Refining a minibinder against RPB7

The binder covers a surface of RPB7, a subunit of eukaryotic RNA polymerase II, that is built mostly from β-strands and loops. Hydrophobic side chains lie among exposed backbone groups, with acidic and basic residues nearby.

Target sequence: MFFIKDLSLNITLHPSFFGPRMKQYLKTKLLEEVEGSCTGKFGYILCVLDYDNIDIQRGRILPTDGSAEFNVKYRAVVFKPFKGEVVDGTVVSCSQHGFEVQVGPMKVFVTKHLMPQDLTFNAGSNPPSYQSSEDVITIKSRIRVKIEGCISQVSSIHAIGSIKEDYLGAI

Starting binder, 63 residues: DREEILERRFKIQEMLMILFEKLKKLRKLLKGSDDGTKKDYNEIISFIYKLLYELIKLQRKLQ

A model of the two together, with the target as the first chain:
Amino acid sequence: MFFIKDLSLNITLHPSFFGPRMKQYLKTKLLEEVEGSCTGKFGYILCVLDYDNIDIQRGRILPTDGSAEFNVKYRAVVFKPFKGEVVDGTVVSCSQHGFEVQVGPMKVFVTKHLMPQDLTFNAGSNPPSYQSSEDVITIKSRIRVKIEGCISQVSSIHAIGSIKEDYLGAI
Amino acid sequence: DREEILERRFKIQEMLMILFEKLKKLRKLLKGSDDGTKKDYNEIISFIYKLLYELIKLQRKLQ
């Protein structure tokens, strides 16, 4: 789910960047490091808000090489999934092993074991689909999915979802 | 009623993803920008906050 968070980042600046454009450089470096990144603690950092209000506190000089370390405070929108959360998304891939649902920045995989038994894979359709007597699930279908688990990796979160319950699935 | 809340939440999430990309593009234009570009940037920020507030309200109703 989407959240607003007040965050901070320590940025070290080489003395060659000291000068009148130092603040602009620090803001640019902040954006490069945080936007589009993903951590297990905060999830996906999607967008820095209030660019003009980024708080750059007075730096301290490191005794080792004369670099300055700044604590830069900023506000951002983050996306973090929670187990048991019911979310809506769009199918972006469909294969014999299951289908992937795009939910914001994150992909949720629905394995065959987490589908109703009457939903079967049709490899003969183009594009491939999962079909029952009442539903067709394929690329671009809107899906309601329950998050069963999340695995944080270096730069992403991988989630597993279920459509086994009656209020889940194609919508 | 629950269906309507979930549908509204999805639409807001889709709009937010679009607005985040627009904001990033406008931010690149702010370097030597005029007041019109800065006004557009601030309007998108305001709209993002309004949508996030509504999203939080909808999420509370789903609990």
């Amino acid at each position: 789910m989407f959240f607003i968070k007040d965050l901070s980042l320590n940025i070290t600046l080489h003395p060659s960047f000291f000068g009148p454009r130092m603040k602009q450089y620090l803001k640019t470096k902040l954006l490069e490091e945080v936007e589009g990144s993903c951590t297990g603690k905060f999830g996906y950092i999607l967008c820095v808000l209030d660019y003009d209000n980024i708080d750059i506190q007075r730096g301290r000089i490191l005794p080792t090489d004369g670099s300055a370390e700044f604590n830069v405070k900023y506000r951002a929108v983050v996306f973090k999934p929670f187990k048991g959360e019911v979310v809506d998304g769009t199918v972006v891939s469909c294969s014999q092993h299951g289908f992937e649902v795009q939910v914001g920045p994150m992909k949720v995989f629905v394995t065959k074991h987490l589908m109703p038994q009457d939903l079967t894979f049709n490899a003969g359709s183009n594009p491939p689909s999962y079909q029952s007597s009442e539903d067709v699930i394929t690329i671009k279908s809107r899906i309601r999915v329950k998050i069963e688990g999340c695995i944080s990796q270096v730069s992403s979160i991988h989630a597993i979802g279920s459509i086994k319950e009656d209020y889940l699935g194609a919508i | 009623d629950r269906e309507e809340i979930l549908e509204r939440r999805f639409k807001i999430q889709e709009m937010l993803m679009i607005l985040f990309e627009k904001l990033k593009k406008l931010r690149k234009l702010l370097k030597g920008s005029d007041d019109g570009t800065k006004k557009d940037y601030n309007e998108i920020i305001s709209f993002i906050y309004k949508l996030l507030y509504e999203l939080i309200k909808l999420q509370r109703k789903l609990q």

All structures and outcomes here are computed predictions, not measurements, and real binding may differ.

The binder uses two helices. Helix 1 runs from target Arg144 and Asp88, past target Phe2 and Leu46, to target Glu35. Helix 2 lies against target Leu49, Ile4, Phe2 and Met1. Residues belong to the binder unless marked as the target's.

1. Asn42→Arg + Leu52→Ala gives a mutant that may well bind more tightly than the starting design, the model predicts. On helix 2, Asn42 has no lasting partner, whereas the longer, positive arginine forms a salt bridge with target Asp52. Ala52 gives up target Val77 but still touches target Ile4. Met17 also gains target Leu46, and Tyr41 hydrogen-bonds to the backbone of target Tyr51. The charge pair could help, as could a closer fit around alanine. Both mutations are carried forward.

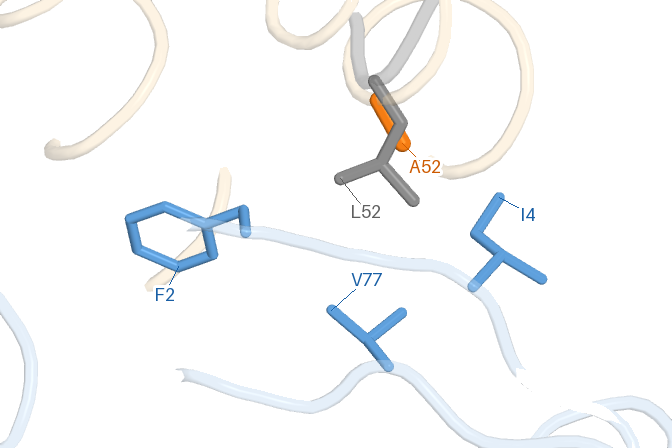
Leu52→Ala, with the old side chain in gray, the new one in orange, and target Phe2, Ile4 and Val77 in blue. The close-ups each come from a single predicted structure, whose polar contacts are dashed; the text goes by what most predictions agree on, which may be fewer bonds.

2. What Gln13→Trp + Tyr49→Leu produces is much weaker predicted binding than the best design so far. On helix 1, Trp13 extends beyond target Phe2 to target Val103 and Gly104. On helix 2, leucine keeps only target Leu49, losing the tyrosine's packing against target Ile4 and Arg75 and its hydrogen bonds to target Asp50 and Arg75. The binder shifts, perhaps pushed by the bulky indole or loosened by the missing tyrosine.

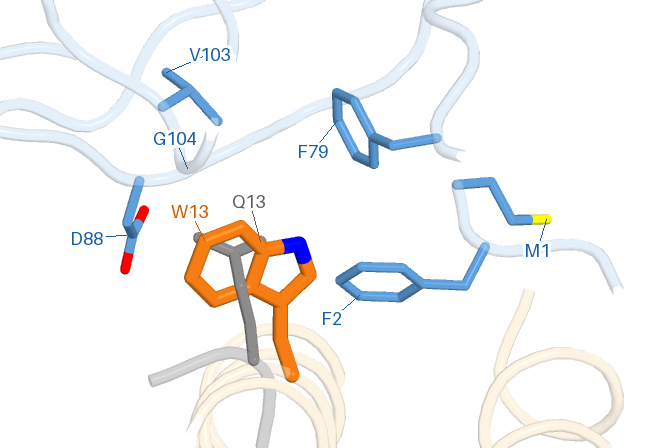
Gln13→Trp beside target Phe2, Val103 and Gly104.

3. In predicted binding, Glu7→Asp + Met17→Asp makes the binder inferior to the best design so far. Glu7 only grazes the target, while Asp7 pairs with target Arg142. Further along helix 1, however, Asp17 loses methionine's hold on target Leu46, Gly104 and Pro105. A short, charged side chain probably suits this nonpolar patch too poorly for the salt bridge to compensate.

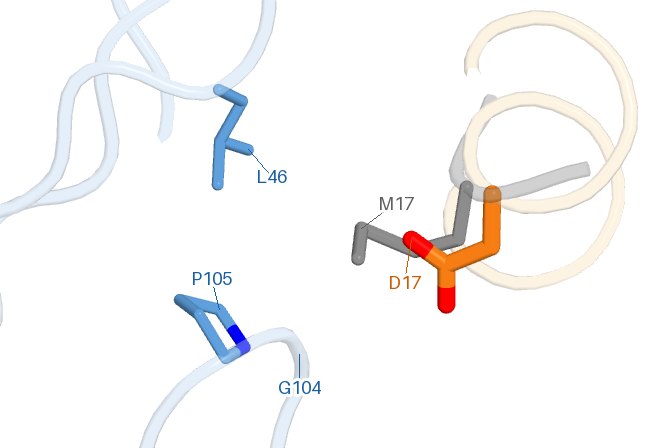
Met17→Asp beside target Leu46, Gly104 and Pro105.

4. Under Arg9→Lys + Ile56→Leu, predicted affinity falls sharply. Lysine preserves the charge and the contact with target Met1, but loses target Val87 and the hydrogen bond to the backbone of target Val86. Leu56 meets target Ile4 more fully than isoleucine does, yet the binder moves, and Leu6 and Phe10 lose packing. Even conservative mutations can together unsettle an interface.

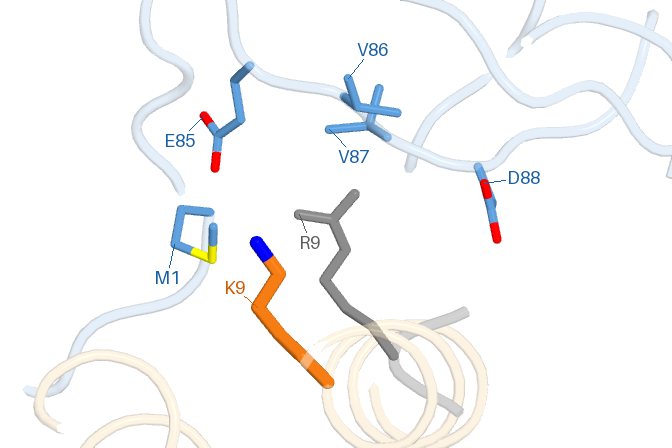
Arg9→Lys near target Met1, Val86 and Val87.

5. The Leu6→Phe + Leu55→Pro mutant is expected to bind about as tightly as the best design so far. Phenylalanine takes over leucine's contacts with target Val86 and Arg144. Pro55 largely lets go of target Phe2, but Leu16 and Phe20 now reach that ring, and Glu7 pairs with target Arg142. These gains may offset the loss, although proline usually strains a helix. Neither mutation is kept.

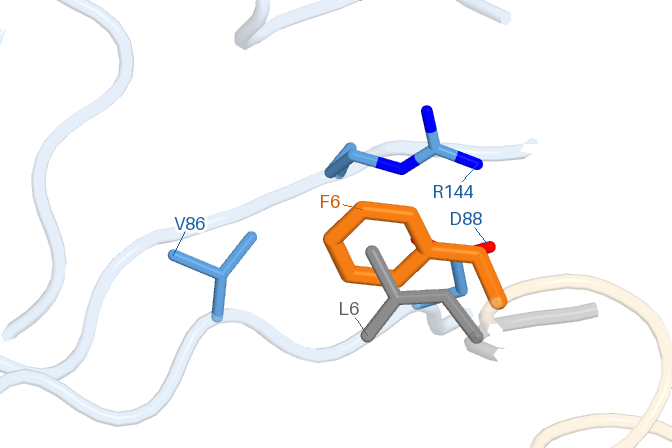
Leu6→Phe beside target Val86, Asp88 and Arg144.

6. Gln13→Asp + Arg42→Ala produces weaker binding in the model. Asp13 still touches target Phe2, but sets a negative charge against a nonpolar ring. Ala42 cannot make the salt bridge to target Asp52, and Arg9 loses its hold on target Val86 and Val87. The result fits a useful role for Arg42 without isolating it.

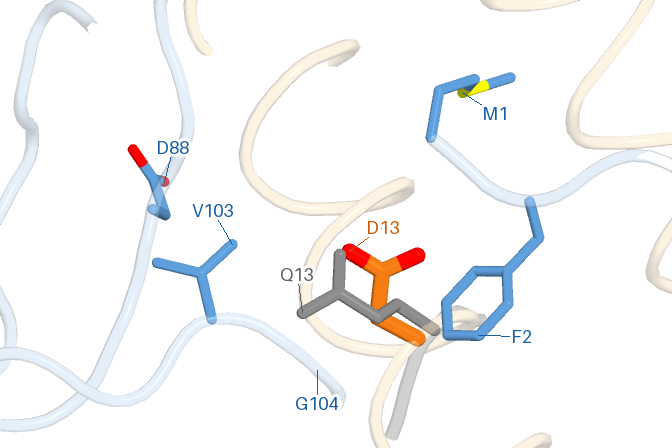
Gln13→Asp near target Phe2, Asp88 and Val103.

7. In modelled binding, Phe10→Gln + Tyr41→Trp leaves the binder far inferior to the best design so far. Phe10, on helix 1, spreads across target Asp88, Gly89 and Arg142, and glutamine retains only the first. Trp41 adds packing against target Asp50 but loses the hydrogen bond to the backbone of target Tyr51. Either loss could matter: a flat ring fits well over glycine, and tryptophan lacks tyrosine's hydroxyl.

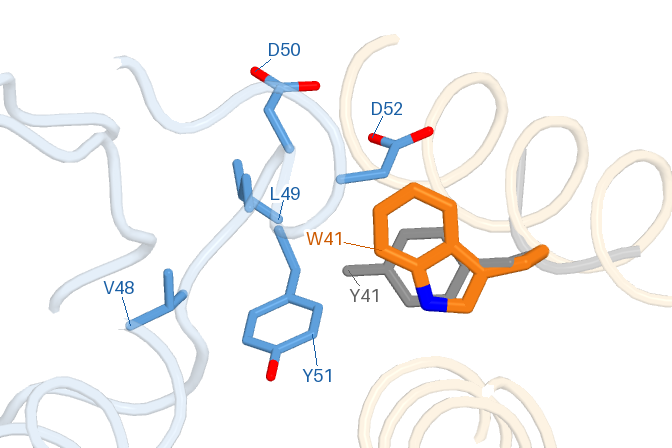
Tyr41→Trp beside target Asp50, Tyr51 and Asp52.

8. With Gln13→Trp + Arg27→His, computed affinity drops steeply. Arg27, late in helix 1, makes a salt bridge to target Glu35 and a hydrogen bond to the backbone of target Val48. The shorter, mostly neutral histidine makes neither, though it hydrogen-bonds to target Glu35. Lys24 also loses its bond to the backbone of target Leu46. Trp13 adds target Met1 and Val103, but extra packing apparently cannot replace these polar links, and its bulk may itself be a burden.

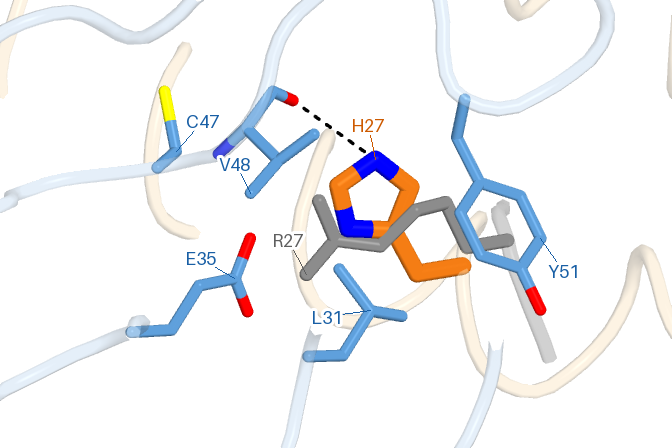
Arg27→His among target Leu31, Glu35, Val48 and Tyr51.

9. The Phe10→Ser + Ala52→Trp mutant is predicted to bind far less tightly than the best design so far. Serine hydrogen-bonds to target Asp88 but leaves target Gly89 and Arg142. Trp52 trades target Ile4 for target Cys47, Leu49 and Val77. The binder shifts, bringing Glu7 near the like charge of target Asp88. Removing a ring from one helix while adding one to the other plausibly spoils the fit.

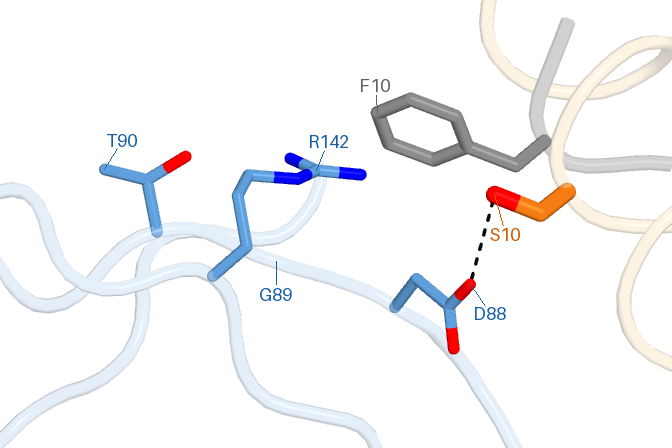
Phe10→Ser beside target Asp88, Gly89 and Arg142.

10. What Lys24→Ala + Tyr41→Phe produces is much weaker expected binding. The mutations remove the amine and the hydroxyl that bond to the backbones of target Leu46 and Tyr51, respectively. Those bonds may help locate the helices, but the model cannot place this mutant reliably, so there are no new contacts to confirm the idea.

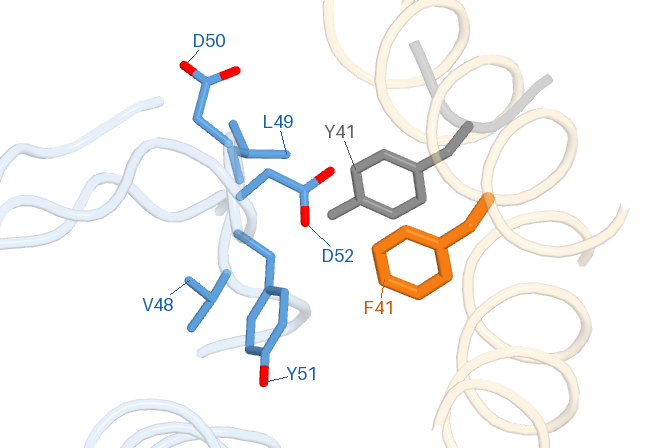
Tyr41→Phe shown with target Asp50, Tyr51 and Asp52.

11. For predicted binding, Phe20→Tyr + Ala52→Met makes the binder inferior to the best design so far. Phe20, on helix 1, rests against target Leu46, Cys47 and Val77. Tyrosine keeps the first and otherwise meets target Pro105. Met52 reaches beyond target Ile4 to target Phe2, Phe3 and Val77, and the binder moves. Both larger residues at position 52 have now accompanied a shift, suggesting limited room, though a hydroxyl in the nonpolar site of Phe20 could also be responsible.

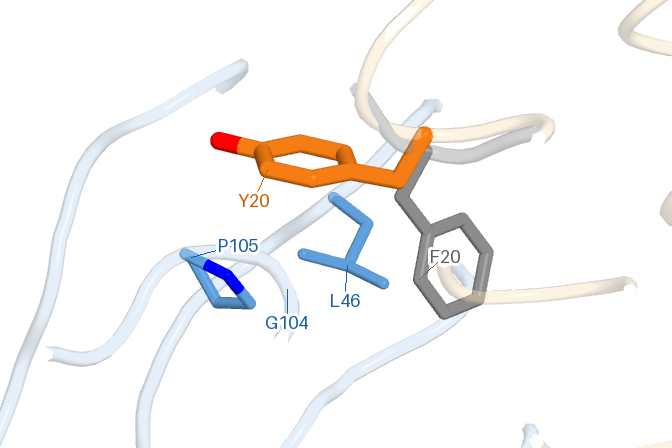
Phe20→Tyr near target Leu46, Gly104 and Pro105, with the old binder laid onto the new pose.

12. Under Tyr41→Arg + Tyr49→Phe, predicted affinity holds roughly steady. Arg41 gives up the backbone bond to target Tyr51 and takes over the salt bridge to target Asp52 from Arg42. Phe49 loses tyrosine's hydrogen bonds but stays against target Ile4 and Leu49. Neither hydroxyl is therefore indispensable in this combination, and at position 49 the ring may matter more. Neither mutation is kept.

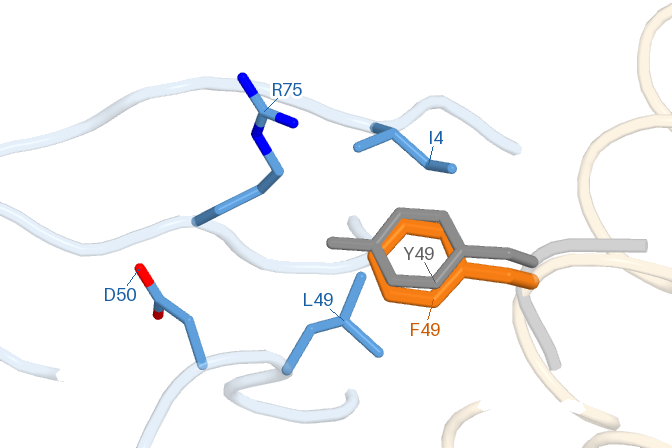
Tyr49→Phe among target Ile4, Leu49, Asp50 and Arg75.

13. The Leu6→Tyr + Ile45→Leu mutant may well bind more tightly than the best design so far, according to the prediction. The partners are unchanged: target Val86 and Arg144 for position 6, and target Leu49 for position 45. Glu7 gains a salt bridge to target Arg142, but that also appears in mutant 5 without a net benefit, so the contacts do not fully explain the gain. Both mutations are carried forward into the new best design so far.

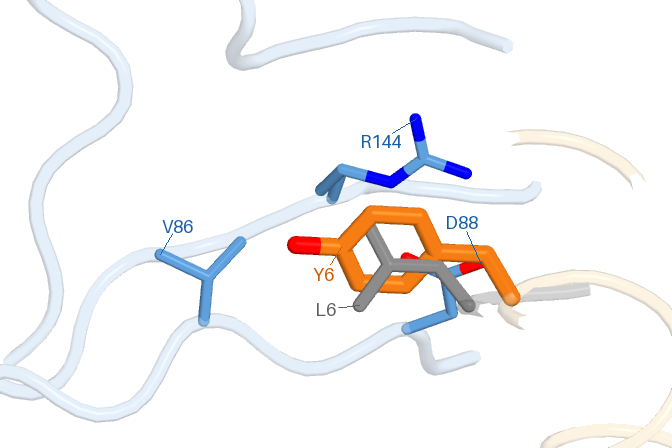
Leu6→Tyr beside target Val86, Asp88 and Arg144.

14. Gln13→Met + Leu23→Lys yields weaker computed binding. Met13 adds target Val103 and Gly104. Where Leu23 only brushes the surface, lysine touches target Cys47 and pairs with target Glu35. Meanwhile, Lys24 and Arg27 lose their bonds to the target backbone, and Met17 leaves target Leu46. The new contacts may come at the expense of better ones.

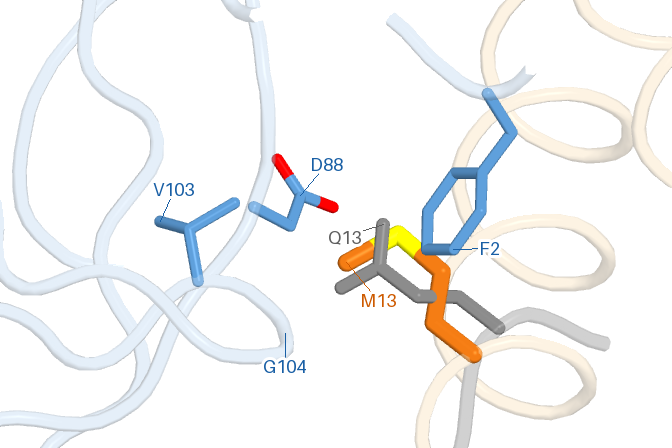
Gln13→Met near target Phe2, Val103 and Gly104.

15. In expected binding, Gln13→Leu + Phe20→Thr makes the binder far inferior to the best design so far. Leu13 likewise adds target Val103 and Gly104, while Thr20 keeps target Leu46 and Cys47 but no longer reaches target Val77. Small, polar and β-branched, threonine probably fills this hydrophobic site poorly, though Leu13 may share the blame.

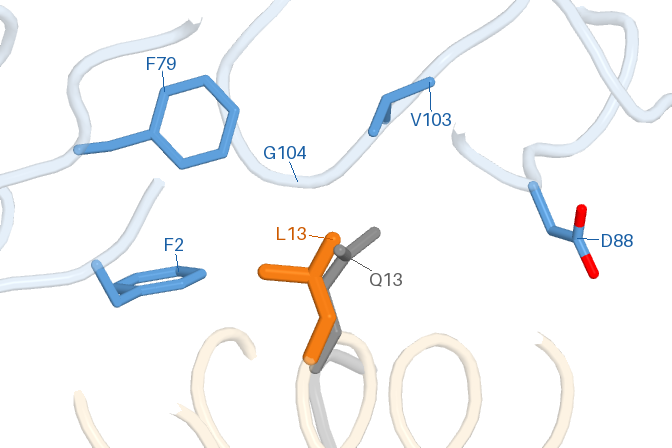
Gln13→Leu near target Phe2, Val103 and Gly104.

16. With Arg9→Phe + Leu23→Ala, modelled affinity stays about level. Phe9 exchanges arginine's contacts with target Val86 and Val87 for packing against target Met1 and Phe2, which may compensate. Ala23 drops contacts that were already marginal. Lys24 and Arg27 lose their backbone bonds here too, so that loss alone is unlikely to explain mutant 14. Neither mutation is kept.

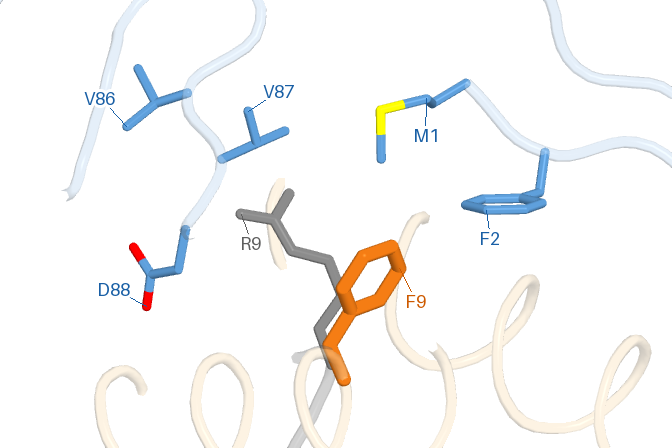
Arg9→Phe among target Met1, Phe2, Val86 and Val87.

17. The Tyr6→Arg + Lys25→Arg mutant is predicted to bind about as tightly as the best design so far. Arg6 still lies against target Val86 and Arg144, and a new hydrogen bond to the valine's backbone may balance repulsion between the arginines. Position 25 has no lasting target contact with either side chain. Neither mutation is kept.

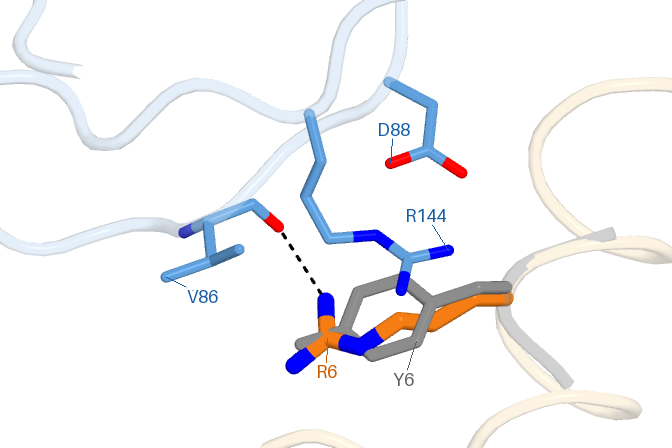
Tyr6→Arg beside target Val86, Asp88 and Arg144.

The best design overall is mutant 13, which differs from the start by Leu6→Tyr + Asn42→Arg + Ile45→Leu + Leu52→Ala.

Final sequence: DREEIYERRFKIQEMLMILFEKLKKLRKLLKGSDDGTKKDYREILSFIYKLAYELIKLQRKLQ

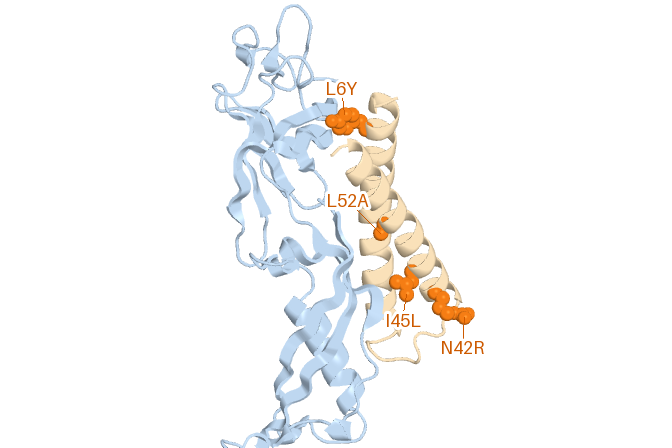
The final complex, with the target in pale blue, the binder in pale orange, and side chains that differ from the start as orange spheres.

Because the mutations come in pairs, preferences at single positions are inferences. On helix 1, the predictions favor hydrophobic anchors: Phe10 over target Gly89, Met17 against target Leu46 and Pro105, and Phe20 reaching target Val77. Around them they favor Gln13 beside target Phe2, and long, basic Lys24 and Arg27 near target Glu35. Position 6 accepts several large side chains, and position 9 can work with arginine or phenylalanine.

On helix 2, they favor an arginine within reach of target Asp52, leucine at 45 and an aromatic ring at 49 against target Leu49, and a small residue at 52 facing target Ile4.

The predictions argue against small or polar replacements for the hydrophobic anchors, bulk at position 52, and removing the polar groups at 24 and 41 together. Every mutant that replaces Gln13 also fares worse, even when the new side chain touches more of the target, so added contact is best judged by what the rest of the interface retains.